Mutations in a nanobody directed at a bacterial VRR-NUC domain-containing protein

The starting design was a nanobody modelled with all three CDR loops against a bacterial VRR-NUC domain-containing protein.

Target sequence: MTEQQIQKEIIKYLESIGAYTIKTIRTNRAGTPDIIACLDGKFIAIEVKRKGNKPTPLQLAKIEQIRASGGIAFIAYSKDDVVKCLSGSF

Starting nanobody: QVKLQQSGGGLVQPGGSLRLSCAASESIFGFAFIGWYRQAPGNQRELVATINLRGYTKYADSVKGRFTISRDNAKNTVYLQMNNLEPGDTAVYYCNLEDALYPSEPRNYWGQGTQVTVSS

Backbone model:
Amino acid sequence: MTEQQIQKEIIKYLESIGAYTIKTIRTNRAGTPDIIACLDGKFIAIEVKRKGNKPTPLQLAKIEQIRASGGIAFIAYSKDDVVKCLSGSF
Amino acid sequence: QVKLQQSGGGLVQPGGSLRLSCAASESIFGFAFIGWYRQAPGNQRELVATINLRGYTKYADSVKGRFTISRDNAKNTVYLQMNNLEPGDTAVYYCNLEDALYPSEPRNYWGQGTQVTVSS
């Protein structure tokens, strides 16, 4: 699957559970995660990668910044990664 | 590397209360699943309580209504309030923090364990 196809599946899932979503295209900040969402009053940011691709150091630094500010941020290779994080089993 | 330091526990009479604490060396808000587990001698480690990224909690049936998991993100600490303790609650209790930066390959951190003993 392409990264864009994975993003589309993730957005559809997020909206199905009540999130307001934004797909980032251009922002004033380098390394901004691909998907931003508001769910349950929480800020969620998801960096999407195809299998075999790694996030850049800048993307990881932005995830850490979001987490330090109290947001939920992580790397997703599929919709299933997002479901694992947000539906909440260990 | 996240380090978890547990405190609380000890000896208590049936019907008593204890509060377990688990302090993390780093911020835990927004990226960790947190759970309390326990292990009695001769038994497998069992799940007691969890709190997910969205703040939803789950409890083992044997502790439901008596135990409450909570977290204080400002103090990087998770708690287990244990009320109306029974001898069957006697065990070593472990906190677990699961960092899901990569949800399919999460990294787990365990506290050192704390003994809870409920004597009749």

Numbering is sequential along each chain, not by an antibody scheme. CDR3 lay along the target strand containing I75 and reached the flanking helices. CDR2 met target L39, D40, I72 and L86, while CDR1 touched the target's G70 loop and terminal F90. All structures and binding effects here are computed, and only experiments could confirm them. Each variant was compared with its parent, the best design up to that point, and all mutations were in the nanobody.

The first variant combined G30Y (CDR1), N52S (CDR2) and L101Y (CDR3). G30 had grazed target G71, N52 had skimmed target L86 to G88, and L101 had packed against target I63, R67 and I75. It ranked far lower. Y30 met target G70, which nanobody F29 no longer contacted, and Y101 extended to target L60 and E64. Added bulk may have disturbed the fit.

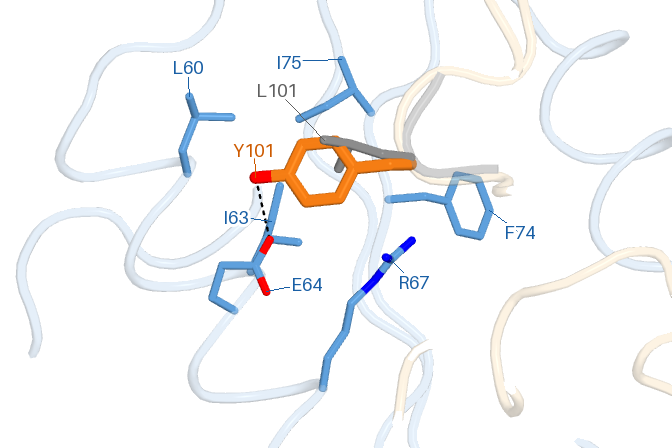
L101Y beside target I63, E64, R67 and I75, with the old side chain gray, the new one orange and target residues blue. The close-ups each come from a single predicted structure, whose polar contacts are dashed; some don't hold up in repeat predictions, and the text doesn't count them.

L101Y was then tested alone, replacing a leucine that also shared a backbone hydrogen bond with target I75. Computed binding went down. The tyrosine kept that bond and added others to target E64 and the L60 backbone, so the contacts do not explain the loss. Leucine may simply fit better between helix and strand.

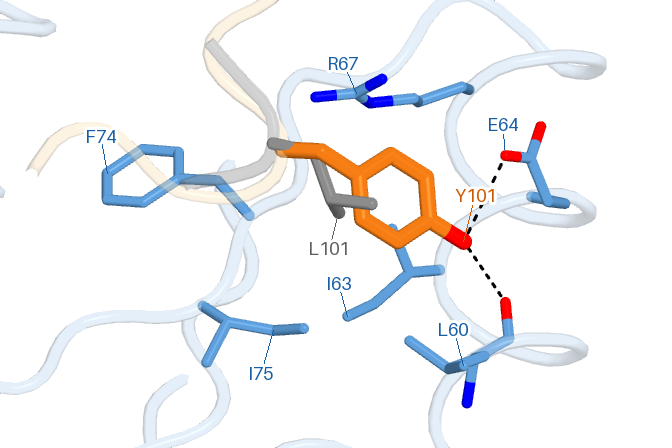
L101Y among target L60, I63, E64, R67 and I75.

F29A removed a CDR1 ring that had rested on target A68 and G70. This variant came out ahead in the prediction and became the parent. Alanine retained the G70 contact, suggesting that this turn, with its small side chains, offered little room for a ring.

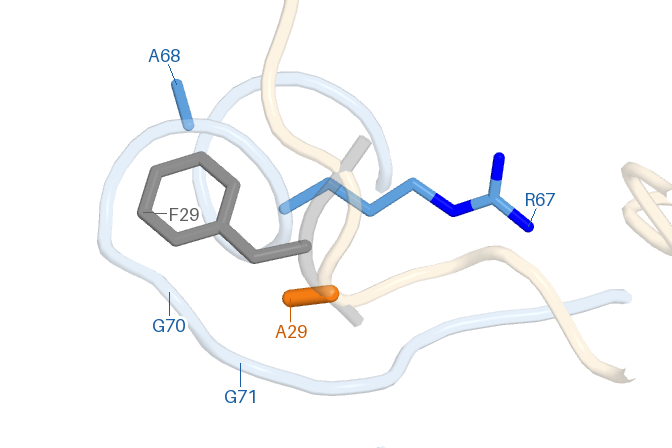
F29A near target A68 and G70.

Next came I51D in CDR2 with A100I and S104T in CDR3. I51 had brushed target F90, A100 had lightly touched target R67, F74 and C85, and S104 had hydrogen-bonded to target D81 and K84. Computed binding fell sharply. I100 packed on target C85, but T104 lost the hydrogen bonds and nanobody P103 left target F74. The branched side chains may have displaced CDR3, or the new charge may have unsettled CDR2.

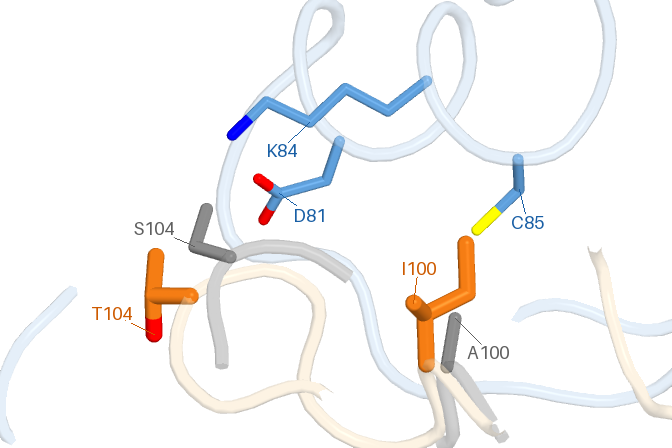
A100I and S104T near target D81, K84 and C85.

G30S, A32M and F33Y all altered CDR1. G30 had only glanced target R67 and G71, A32 had grazed target C85, and F33 had lain against target F90. The variant ranked higher and was carried forward. S30 hydrogen-bonded to target R67 and the backbone of G71 and A73, M32 packed on target K84 and C85, and Y33 stayed on target F90. A small hydroxyl meeting exposed backbone and a flexible nonpolar chain reaching the helix could both have helped.

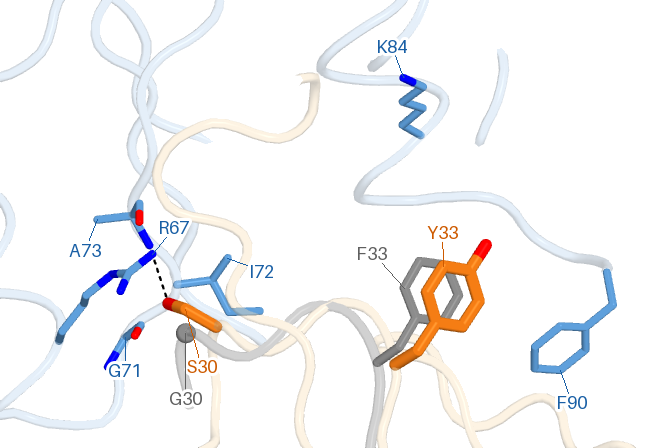
G30S and F33Y with target R67, G71, A73 and F90.

S27N (CDR1), R54S and A100L followed. S27 had hydrogen-bonded to the backbone of target R67, R54 had paired with target D40 and packed on L86, and A100 had made only light contacts. The variant came out far behind in the prediction. The nanobody shifted, losing the S27 bond and the salt bridge, while L100 met target C85. Losing those polar anchors was a plausible cause, as was crowding at position 100.

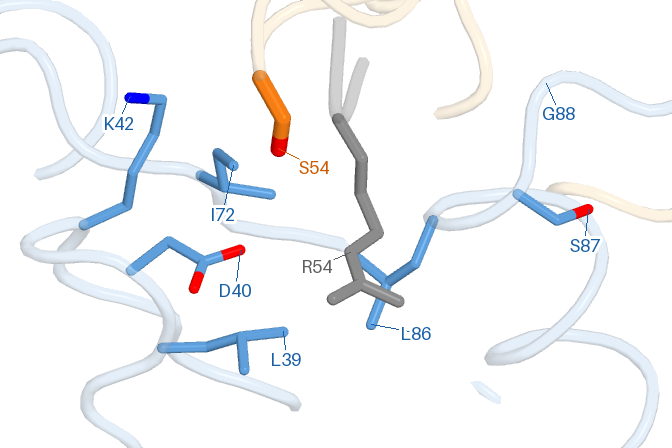
R54S near target D40, K42, I72 and L86.

L53I exchanged a CDR2 leucine lying against target I72 and L86. The ranking was essentially unchanged, and leucine was kept. Isoleucine held those contacts and added target C85, so this hydrophobic patch apparently accepted either shape.

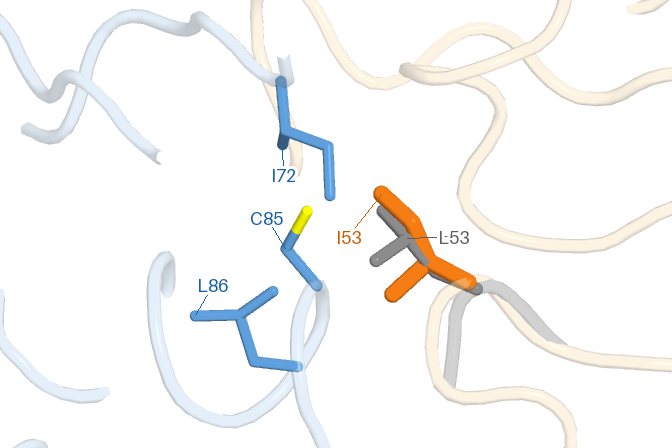
L53I against target I72, C85 and L86.

I34L changed a CDR1 residue with no stable target contact. Computed binding stayed level, and the parent was retained. Leucine also made no contact, as expected of a conservative swap away from the interface.

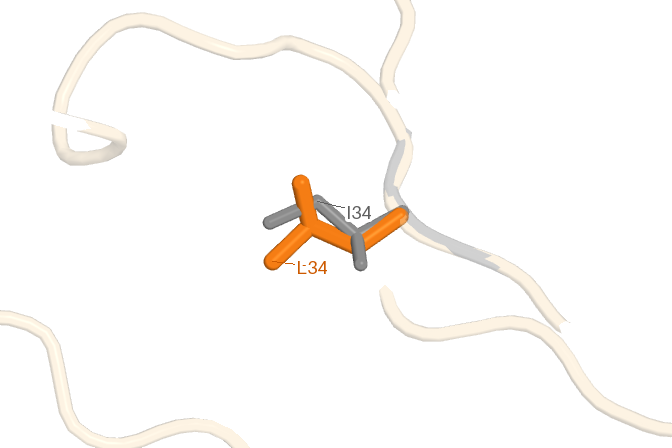
I34L, with no target residue close enough to be drawn.

S30G, L53I and Y56I were combined next. S30 had bonded to target R67, G71 and A73, L53 had touched target I72 and L86, and CDR2 Y56 had covered target G88 and F90. This variant ranked lower. G30 lost the hydrogen bonds, and I56 no longer held the target's tail. Because L53I alone had been neutral, one or both of these losses probably mattered.

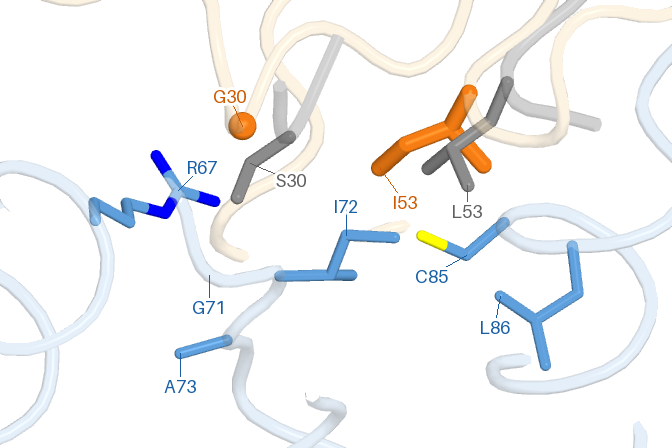
S30G and L53I with target R67, G71, I72, A73 and L86.

Y102F removed the hydroxyl from a CDR3 ring packed against target P55, I75 and Y77. The variant tied with the parent and was not adopted. Phenylalanine made the same contacts, implying that the hydroxyl contributed little.

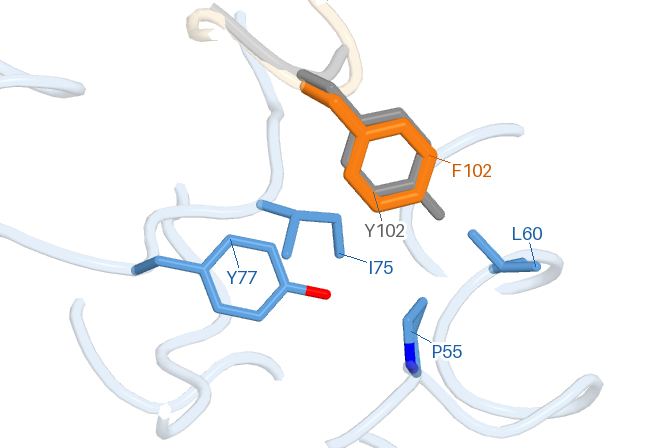
Y102F beside target P55, I75 and Y77.

Another variant carried A29V, Y33L and D99N. A29 had skimmed target G70 to I72, Y33 had rested on target F90, and CDR3 D99 had formed a salt bridge with target R67. It ranked far below the parent. No reliable binding arrangement emerged, so contacts could not be read. Neutralizing D99 or enlarging position 29 might have contributed.

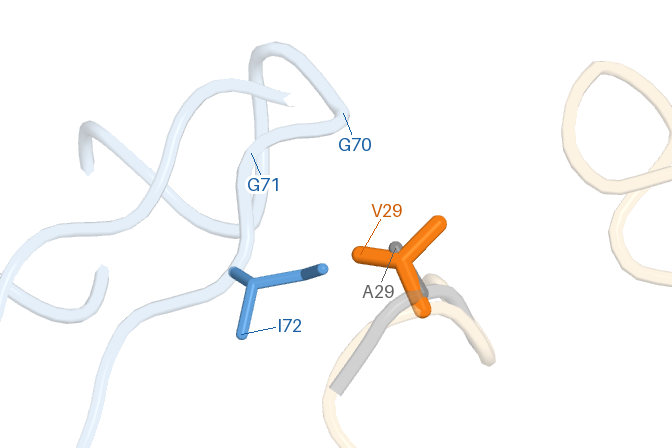
A29V near target G70, G71 and I72, with the variant overlaid on the earlier design's pose.

Y33I replaced the ring on target F90 with an aliphatic side chain. Computed binding scarcely moved, and tyrosine stayed. Isoleucine made no lasting target contact, suggesting that the ring was dispensable.

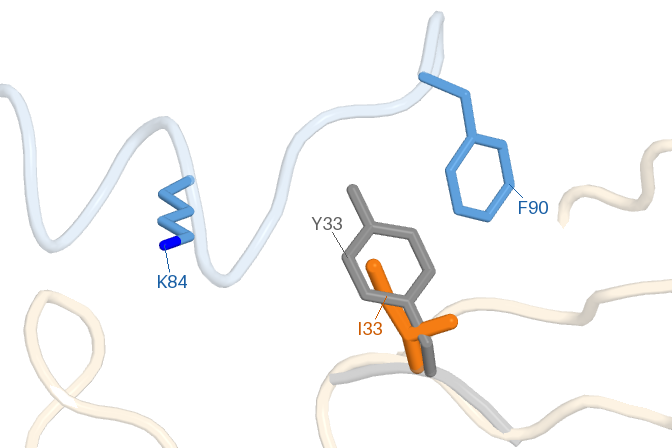
Y33I near target K84 and F90.

Y33V was then joined by T50A and G55D in CDR2. Y33 and T50 had both contacted target F90, whereas G55 had no regular partner. Computed binding went up, and this variant became the parent. V33 and A50 still packed on target F90, and D55 formed a salt bridge with target K42, although nanobody framework R71 now lay near that lysine too. The charge pair or a roomier seat for the target ring could explain the gain.

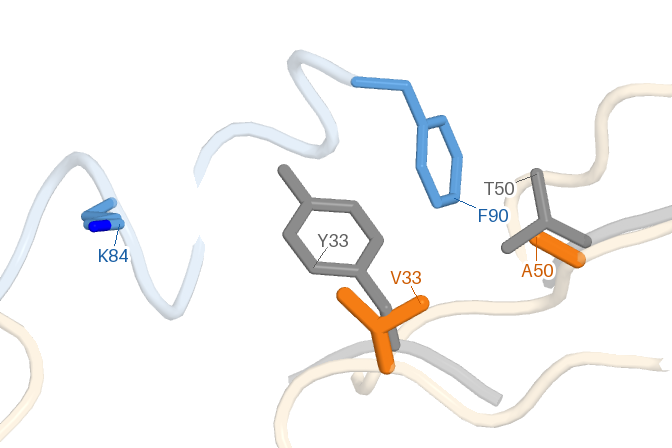
Y33V and T50A near target K84 and F90.

I51W, R54W and Y102F came next. I51 had brushed target F90, R54 had packed on target L39 and L86 and paired with D40, and Y102 had contacted target P55, I75 and Y77. The prediction put this variant far behind. W54 packed broadly but lost the salt bridge, while W51 still only brushed the target. With Y102F neutral earlier, the lost charge or the bulk of the tryptophans was the likelier cause.

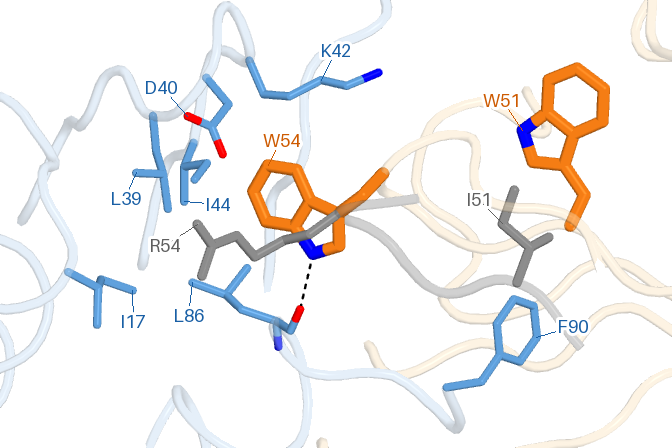
R54W and I51W with target L39, D40, K42, L86 and F90.

K58S shortened a CDR2 lysine lying against target F90. The variant ranked about even, leaving the parent in place. Serine maintained the contact, so neither length nor charge seemed necessary.

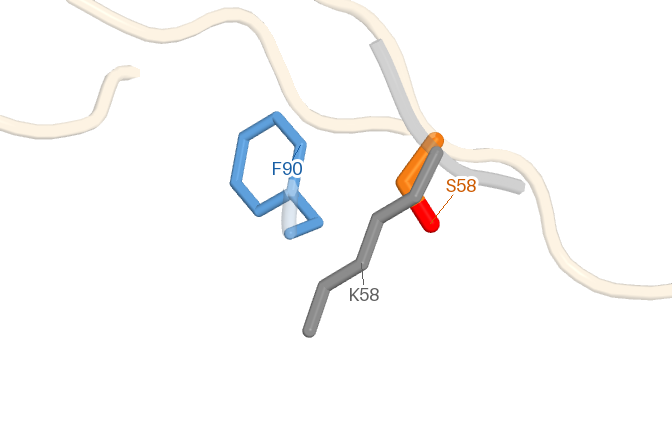
K58S beside target F90.

D99K reversed the charge paired with target R67. Computed binding declined. The lysine placed a positive charge beside that arginine, probably turning attraction into repulsion, and nanobody P103 lost its backbone hydrogen bond to target K84.

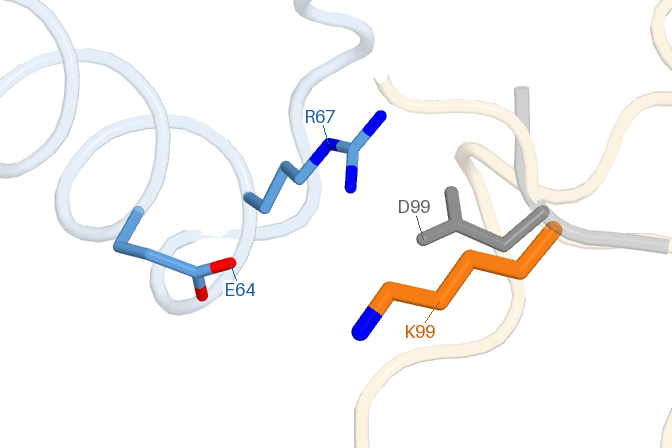
D99K near target E64 and R67.

S27G, D99A and Y102L altered residues that had, respectively, bonded to the backbone of target R67, paired with its side chain, and packed on target P55, I75 and Y77. The variant ranked much lower. G27 and A99 lost steady contact with the target, and L102 reached only target I75. A looser hold on the arginine and the missing ring could both have contributed.

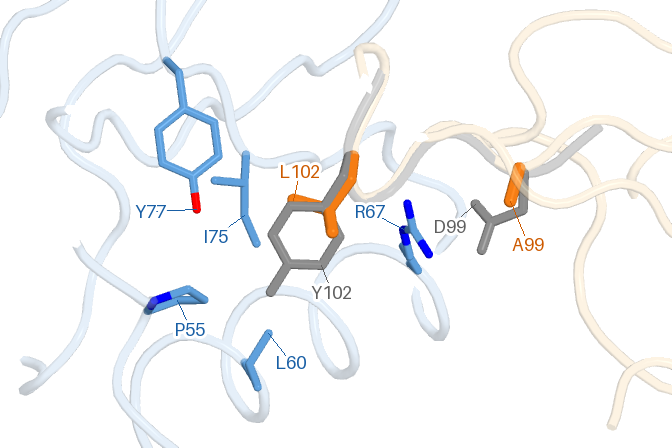
Y102L and D99A with target P55, R67, I75 and Y77.

The best design carried F29A, G30S, A32M, F33V, T50A and G55D. It ranked far higher than the start, with a confidently predicted interface.

Final nanobody: QVKLQQSGGGLVQPGGSLRLSCAASESIASFMVIGWYRQAPGNQRELVAAINLRDYTKYADSVKGRFTISRDNAKNTVYLQMNNLEPGDTAVYYCNLEDALYPSEPRNYWGQGTQVTVSS

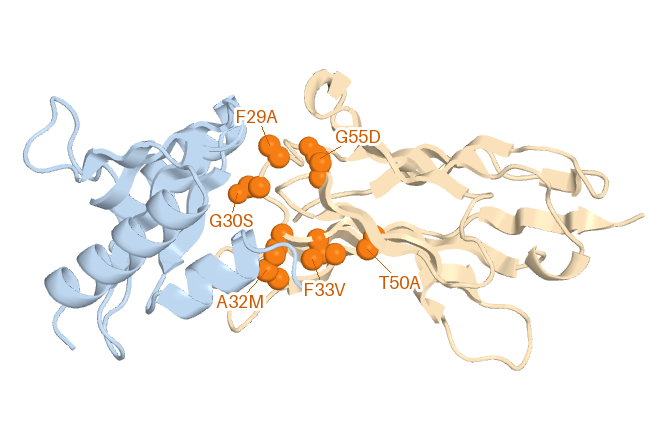
The final complex, with the target pale blue, the nanobody pale orange and side chains differing from the start as orange spheres.

Taken together, the predictions favored an acidic residue at nanobody position 99 facing target R67, leucine over tyrosine at 101 beside target I63 and I75, and alanine over phenylalanine at 29 against the target's G70 loop. Position 102 accepted either tyrosine or phenylalanine against target P55 and Y77, and position 53 either leucine or isoleucine against target I72. Positions 33 and 58, near target F90, were permissive.

Evidence from combined mutations was less direct. It favored serines at 27, 30 and 104 for hydrogen bonding, methionine at 32 against the target's C85 helix, and R54 and D55 opposite target D40 and K42. The predictions argued against positive charge at 99 and, more tentatively, against removing R54 or Y56, enlarging A100, or placing a charged or bulky residue at 51.